The target is a GNAT family acetyltransferase from Gammaproteobacteria.

Target sequence: MIINRVTMSDIDDILPLFSQYMFFYGVELPKNQYIEYLTARLREQEAFIFAAYDEASNPVGFVLNYQSFSTVELGKILVLNDLFVDPDARNQGVANRLIQCSIELARGLNAVRVDLGTAKVNFPAQSVYEKIGFVKDTRFFSYSLSINDHQAVC

Starting minibinder: MSEFLSKFSPENQRKVMDYLEEGAEERGLSLEEAMELFEEFFEEFAERRGGPADDALEKMLRFLK

Folding the sequences together gives this model.
């Protein structure tokens, strides 16, 4: 198994995995929209992506990271936002190695921590993160407000 | 029997119970707490895609691995 940083020229390699990931979330859009999104995030240095390849050079997983900031710590945060391993390639340590790549990236960026979220029902993922040393936050709620366009009048 | 589980085939009901029992013990949750979390997540997951409940569940369980 080999893990590489994904560049703009490598987006096509992960596109099938990315589409499969989006499909699990109920998103089915033309592939060029995914390409445009990922290209823009890489061009603007807003996203950092690693891909894992099996012995036959097939992509079997990816991790997509974003950067954020901590005001209190006066520092960078790496946000491990999306982690996907092909279901047929699971239980081979792919996820753990992709997470380690994100941690090493965070060190190289002088980030003060790595943050992530996982589903409350994703018990296997929770165990993996805790074994690595992630600490679950129990003190704060996360709130979100959807921002919709006001298109009805225009 | 939970009314939530009755939406699924007997095979899928068993898969859900196995997942919850194993995960609840590991995470220190009661089975009821784990079921409530699972149902809440499933309802949002299934709403995004539509279609048969069993299909959505099978995809969700594969994703949670």
């Amino acid at each position: 198994m080999i893990i590489n940083r994904v560049t703009m020229s490598d987006i096509d390699d992960i596109l099938p995995l990315f589409s499969q990931y989006m499909f699990f979330y109920g998103v089915e859009l033309p592939k060029n929209q995914y390409i445009e999104y990922l290209t823009a995030r890489l061009r603007e240095q807003e996203a950092f992506i690693f891909a894992a390849y099996d012995e036959a050079s097939n992509p079997v997983g990816f991790v997509l990271n974003y950067q954020s900031f901590s005001t209190v710590e006066l520092g960078k945060i790496l946000v491990l936002n999306d982690l996907f391993v092909d279901p047929d390639a699971r239980n081979q340590g792919v996820a753990n190695r992709l997470i380690q790549c994100s941690i090493e990236l965070a060190r190289g960026l002088n980030a003060v921590r790595v943050d992530l979220g996982t589903a409350k029902v994703n018990f296997p993922a929770q165990s993996v993160y805790e074994k690595i040393g992630f600490v679950k936050d129990t003190r704060f709620f996360s709130y979100s407000l959807s921002i919709n366009d006001h298109q009805a009048v225009c | 029997m939970s009314e939530f589980l009755s939406k699924f085939s007997p095979e899928n009901q068993r898969k859900v119970m196995d997942y919850l029992e194993e995960g609840a013990e590991e995470r220190g949750l009661s089975l009821e707490e784990a079921m409530e979390l699972f149902e809440e997540f499933f309802e949002e997951f299934a709403e995004r895609r539509g279609g048969p409940a069993d299909d959505a569940l099978e995809k969700m369980l594969r994703f949670l691995k």

Every structure and outcome here is a computed view of the interface, not a laboratory measurement.

The first step, R27K+R48I, is predicted to be tolerated, with little change in binding. The binder's Arg27, on helix 2, lies against the target's Phe123, hydrogen-bonds to Gln126 and forms a salt bridge with Glu130. Lysine loses the hydrogen bond but keeps the rest, probably because it is also long and positive. On helix 3, Ile48 rests on the target's Gly26, which arginine only grazed. The starting sequence remains the working design.

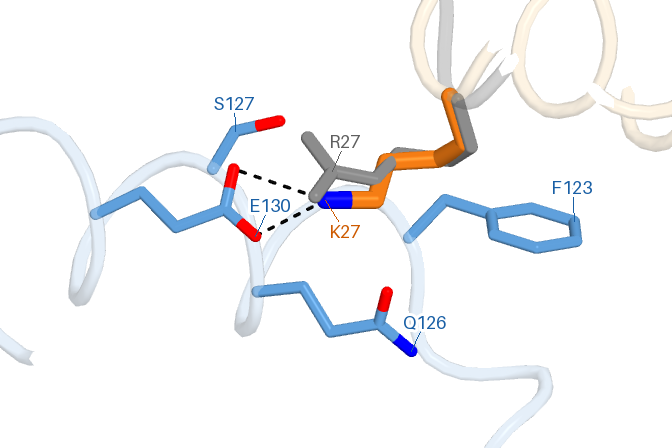
R27K beside the target's Phe123, Gln126, Ser127 and Glu130, with the old side chain in gray, the new one in orange and target residues in blue. Only one of the repeated predictions is pictured each time, with dashes for its possible hydrogen bonds; the discussion ignores those that don't recur across predictions.

Next, F45L+R49V+R62K is expected to leave affinity about where it was. On helix 3, leucine takes over Phe45's contact with the target's Phe24, while valine gives up Arg49's hydrogen bonds to the backbone of Phe23 and Phe24. On helix 4, Lys62 loses touch with the target's Pro87 but keeps a backbone hydrogen bond to Arg90. The binder's Ala34 also settles against the target's Phe123. The lost contacts seem dispensable or offset, and the mutations are not kept.

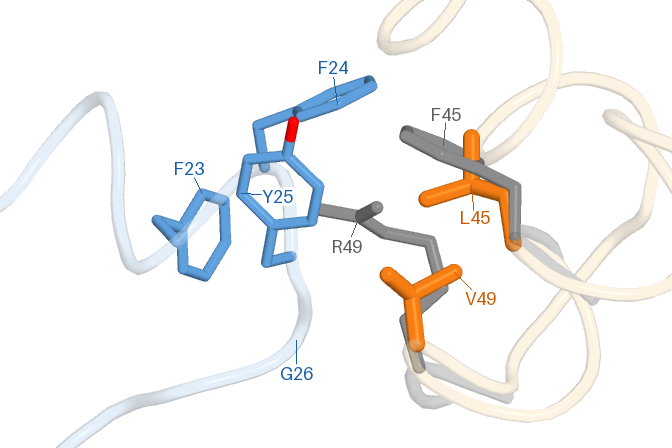
R49V and F45L near the target's Phe23, Phe24, Tyr25 and Gly26.

With E26D+L37K+F38L, the design is predicted to bind far worse. The binder's Glu26 hydrogen-bonds to the target's Ser127, and aspartate, one carbon shorter, apparently cannot reach. On helix 3, Leu37 lies along the target's Lys120. A lysine there loses that contact, perhaps because the positive charges repel. Leu38 still meets the target's Val121, as phenylalanine did. Any of the three could contribute to the drop.

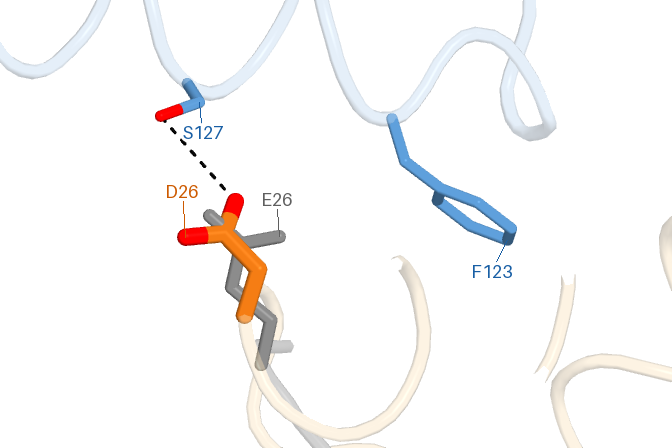
E26D with the target's Phe123 and Ser127.

R27E+A34E is predicted to be severely damaging, and the binder no longer has a reliable placement on the target. Glutamate at binder position 27 would put a negative charge where arginine paired with the target's Glu130. The binder's Ala34 sits at the edge of the target's Phe123, where a larger, charged side chain may fit poorly. Both explanations are plausible, but this step cannot separate them.

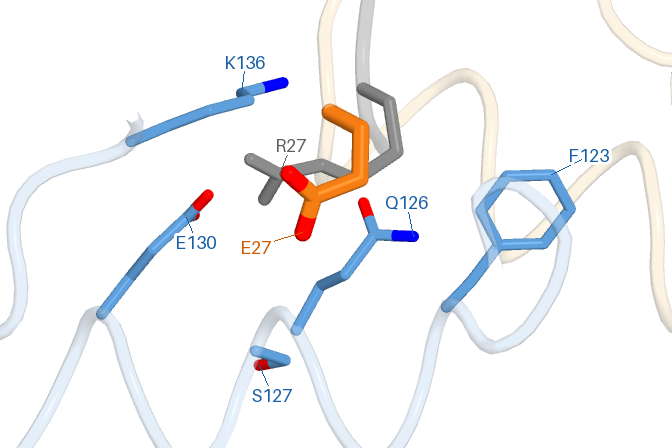
R27E among the target's Phe123, Gln126, Ser127, Glu130 and Lys136.

The pair L29V+R48L is predicted to be harmless, though no improvement. Leu29, in a binder loop, leans on the target's Phe123, and the shorter valine makes no lasting contact. The binder's Ala34 meets that ring instead, which may compensate. Leu48, like the arginine it replaces, only brushes the target's Tyr25. The working design stays as it is.

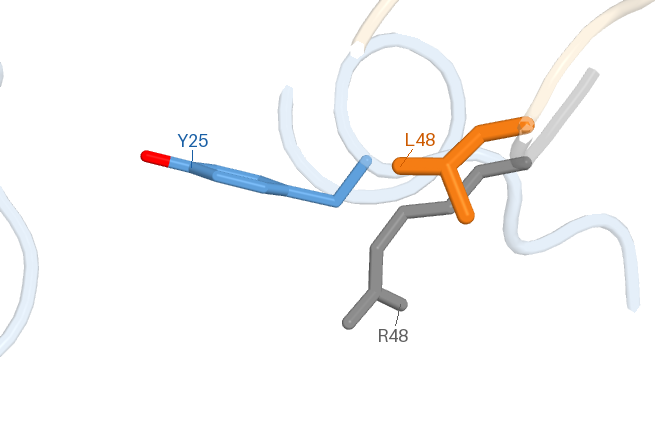
R48L next to the target's Tyr25.

Y19K+K59L+R62D underperforms in silico. Tyr19, on the binder's helix 2, does two jobs: it hydrogen-bonds to the backbone of the target's Val121 and Phe123, and it nestles against Phe123 and Pro124. Lysine retains only a faint contact with Pro124. On helix 4, Leu59 gains contact with the target's Phe23, and Asp62 keeps the backbone bond to Arg90 but leaves Pro87. Losing tyrosine's combination of ring and hydroxyl is the likeliest cost, although it is not tested alone.

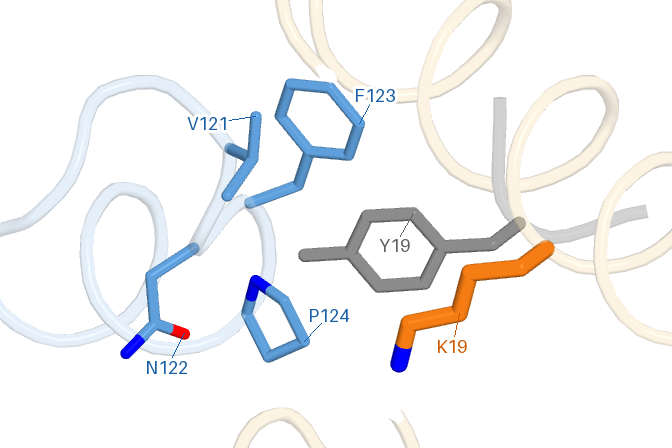
Y19K by the target's Val121, Asn122, Phe123 and Pro124.

Y19M+F41V+F63D is expected to reduce affinity sharply, and no convincing bound arrangement emerges. Aromatic rings disappear from three binder helices at once. Methionine cannot reproduce Tyr19's hydrogen bonds, and valine is much smaller than Phe41, which covers the target's Ala119 and Val121. Aspartate brings a charge to where Phe63 meets the target's Phe24 and Tyr25. Together these changes probably remove too much nonpolar surface.

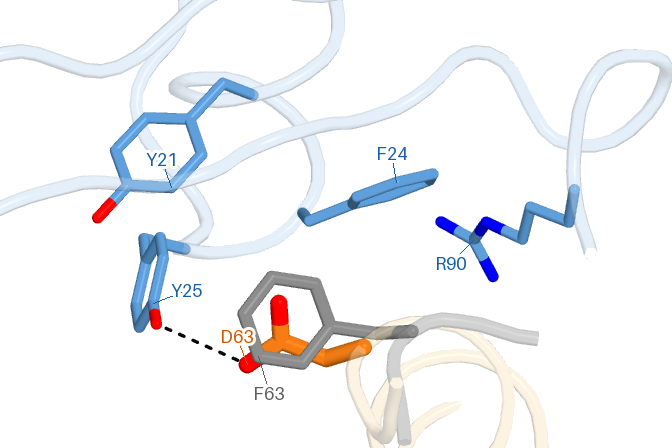
F63D with the target's Tyr21, Phe24, Tyr25 and Arg90.

For L37G+L64S, the prediction is much worse binding, again without a dependable position for the binder. Both leucines rest on the same target loop, Leu37 against Lys120 and Leu64, from helix 4, against Val121 and Asn122. Glycine and serine offer little to cover that loop with, and glycine may also loosen helix 3.

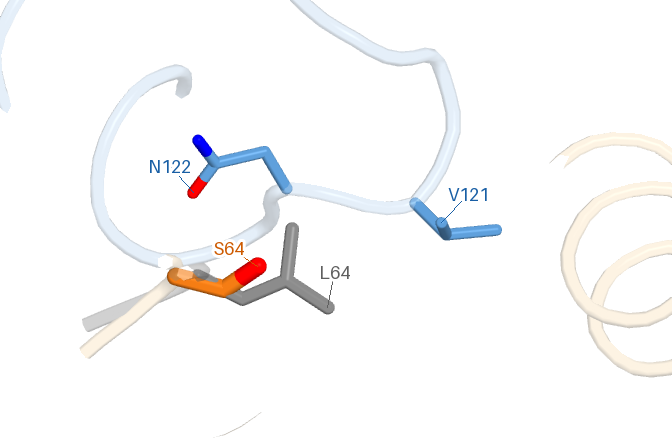
L64S beside the target's Val121 and Asn122.

R27D+R49I is predicted to be harmful. The binder's Asp27 still touches the target's Phe123, but the bond to Gln126 is gone and the salt bridge gives way to a like charge near Glu130. The neighboring binder residue Glu26 also loses its bond to Ser127. Ile49 contacts the target's Phe23 without arginine's backbone hydrogen bonds. Since valine was tolerated at 49 in an earlier combination, the charge reversal at 27 is the stronger suspect.

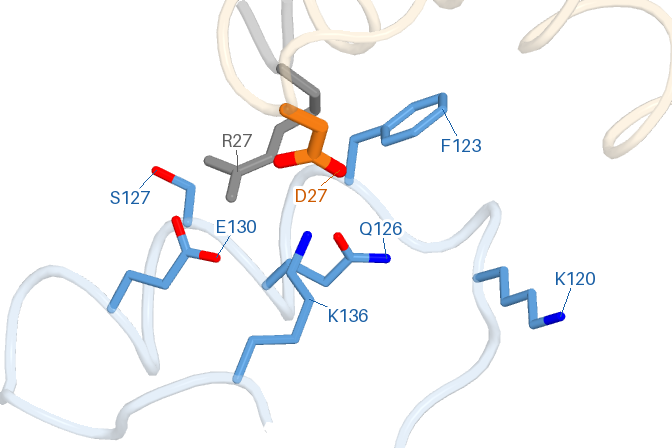
R27D amid the target's Lys120, Phe123, Gln126, Ser127, Glu130 and Lys136.

L20W+G23P underperforms badly in silico, leaving the binding arrangement unresolved. The binder's Leu20 and Gly23 make only glancing contact with the target's Phe123, so lost contacts hardly explain the result. Both sit in helix 2, however, between Tyr19 and Arg27. Proline could kink that helix, and a bulky tryptophan could crowd its surroundings.

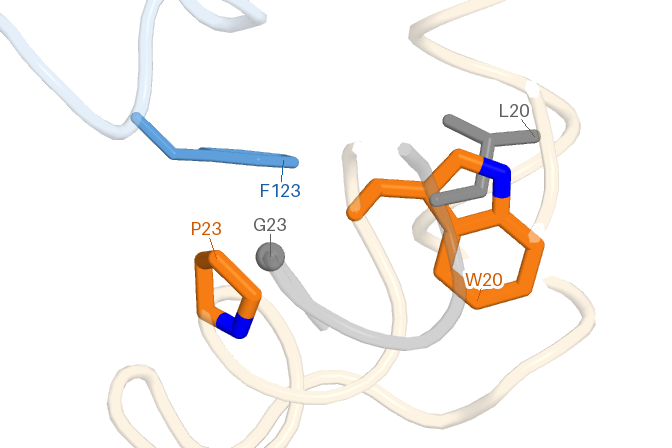
L20W and G23P near the target's Phe123.

L37Y+L57V is predicted to bind better and becomes the working design. The binder's Tyr37 keeps leucine's contact with the target's Lys120 and extends to Val121. A broad ring suits the hydrocarbon parts of both, consistent with the poor showing of designs carrying lysine or glycine here. Ala34 gains contact with the target's Phe123, while Arg49 lets go of Phe24. Position 57, on helix 4, has no lasting target contact before or after. Tyrosine is thus the more obvious explanation, but an indirect effect of valine remains possible.

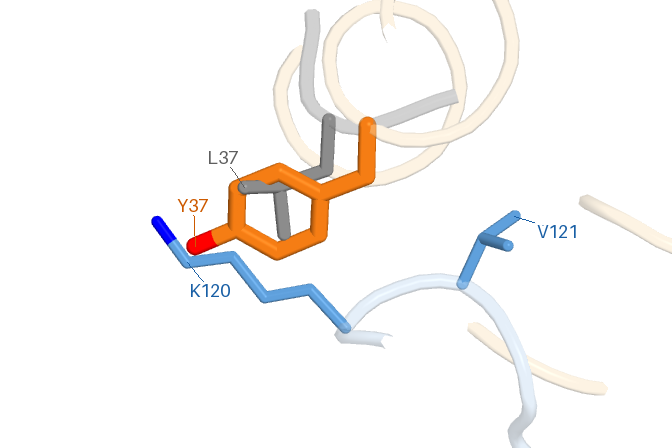
L37Y with the target's Lys120 and Val121.

On this new background, F45L+K59R+R62K is expected to make little difference to affinity. Binder position 45 shifts from the target's Phe24 to Tyr25, and Arg59 sits more firmly on Phe23 than lysine did. Arg62 forms a salt bridge with the target's Asp88 in the working design, and Lys62 keeps only the backbone bond to Arg90. The binder's Arg27 also loses some contact with Gln126. Gains and losses may cancel, and nothing is carried forward.

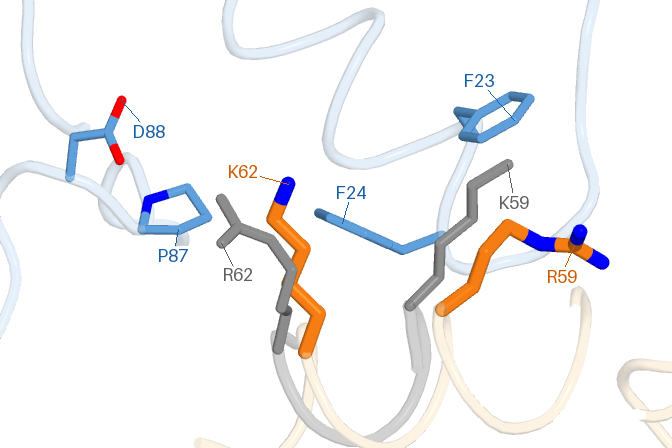
R62K and K59R with the target's Phe23, Phe24, Pro87 and Asp88.

R27N+F41L+K59F is predicted to be very harmful. The binder's short Asn27 touches the target's Phe123 but reaches neither Gln126 nor Glu130, and Leu41 only skims Ala119 and Val121. The losses spread: the binder's Glu26, Ala34 and Tyr37 part from Ser127, Phe123 and Val121, respectively. Phe59 does fit against the target's Phe23 and Phe24, but that apparently cannot make up for so much loosening elsewhere.

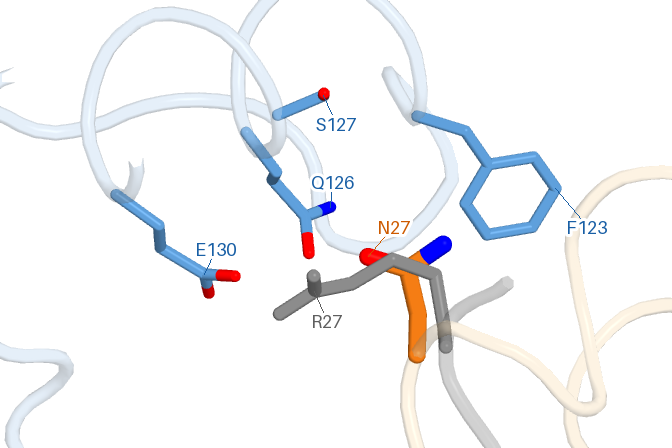
R27N beside the target's Phe123, Gln126, Ser127 and Glu130.

F45L+R49V+K59R outperforms the working design in silico and replaces it. The binder's Leu45 and Val49 largely withdraw from the target, and Arg49's hydrogen bond to the backbone of Phe23 disappears. Arg59 now makes that bond from helix 4 and lies against Phe23 and Phe24, which lysine only brushed. The binder's Met60 also gains contact with the target's Val121, and the Lys65 backbone bonds to Arg90.

Each of these mutations has appeared in a step with no predicted gain, so the benefit seems to depend on context. One reading is that removing Arg49 frees the target's backbone for Arg59.

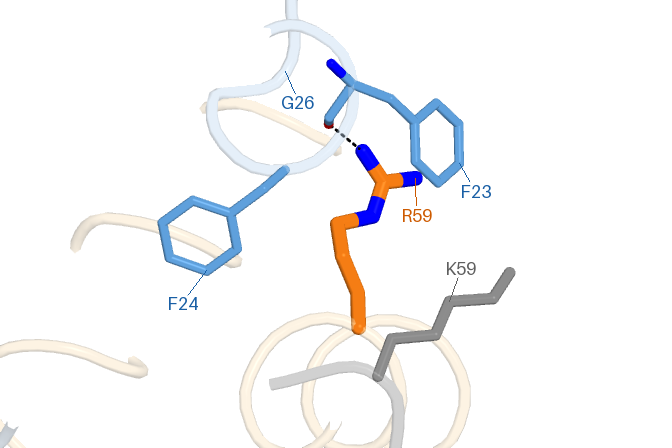
K59R near the target's Phe23, Phe24 and Gly26.

R27Q+K65N is predicted to be tolerated without advantage, and is not adopted. The binder's Gln27 stays against the target's Phe123 and Gln126, losing the hydrogen bond to Gln126 and trading the Glu130 salt bridge for a hydrogen bond. This suggests that length and a hydrogen-bond donor can stand in for positive charge. At the binder's tail, Asn65 keeps the bond to the target's Arg90, as befits a contact made by the backbone.

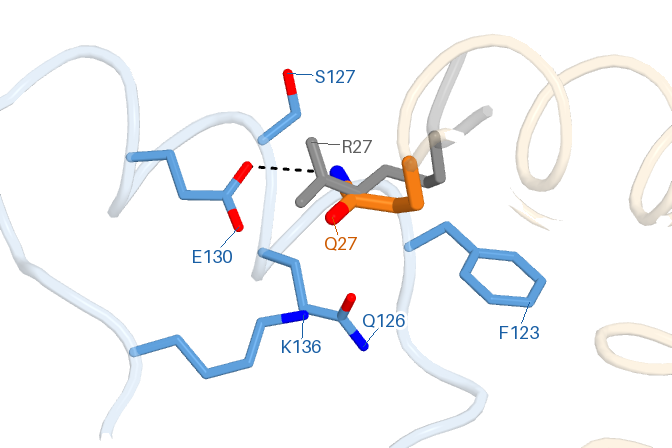
R27Q among the target's Phe123, Gln126, Ser127, Glu130 and Lys136.

F38G+R59K is expected to reduce affinity greatly. Glycine removes the ring that binder position 38 sets against the target's Val121, and may destabilize helix 3. Lys59 still touches the target's Phe23 but loses the backbone bond and the contact with Phe24. The binder's Ala34 and Met60 also slip off Phe123 and Val121, and a regained salt bridge from Arg62 to the target's Asp88 does not rescue the design. Earlier working designs managed with Lys59, which points toward Phe38, though both mutations may matter.

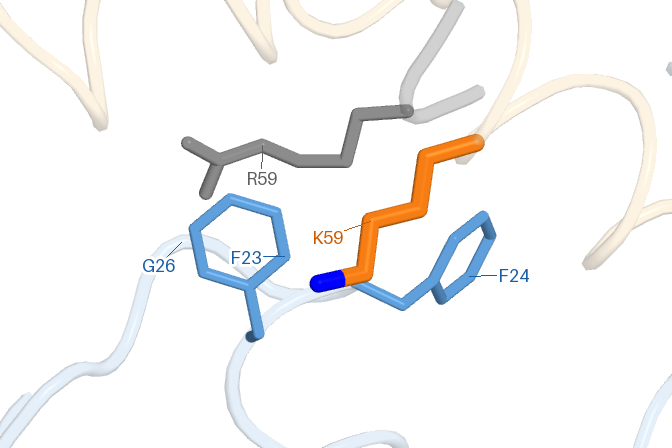
R59K near the target's Phe23, Phe24 and Gly26.

The best design overall carries L37Y+F45L+R49V+L57V+K59R. It is predicted to bind far better than the start, with a confidently modelled interface.

Final sequence: MSEFLSKFSPENQRKVMDYLEEGAEERGLSLEEAMEYFEEFFEELAERVGGPADDAVERMLRFLK

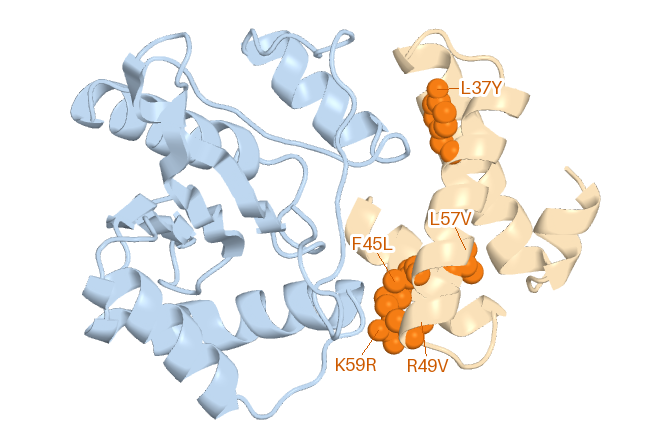
The final complex, with the target in pale blue, the binder in pale orange and side chains that differ from the start as orange spheres.

The predictions favor a binder that covers the target from Ala119 to Pro124 with large, mostly aromatic side chains. That means Tyr19 for both ring contact and backbone hydrogen bonds, Tyr37 across the target's Lys120 and Val121, and Phe38, Phe41, Met60 and Leu64 around Val121. Along the adjoining target helix, they favor Glu26 reaching Ser127 and a long hydrogen-bond donor at binder position 27 for Glu130, whether arginine, lysine or glutamine.

At the target's other aromatic patch, the favored arrangement has Phe63 among Tyr21, Phe24, Tyr25 and Phe84, and Arg59 bonding to the Phe23 backbone, accompanied by Leu45 and Val49. The target's Arg90 is held by the binder's backbone, which leaves some freedom in the side chains at 62 and 65.

The models argue against acidic or short residues at binder position 27, smaller or charged replacements for the main hydrophobic contacts, and proline or new glycines in the contacting helices. Because every step combines mutations, these preferences are firmer as a pattern than for any single residue.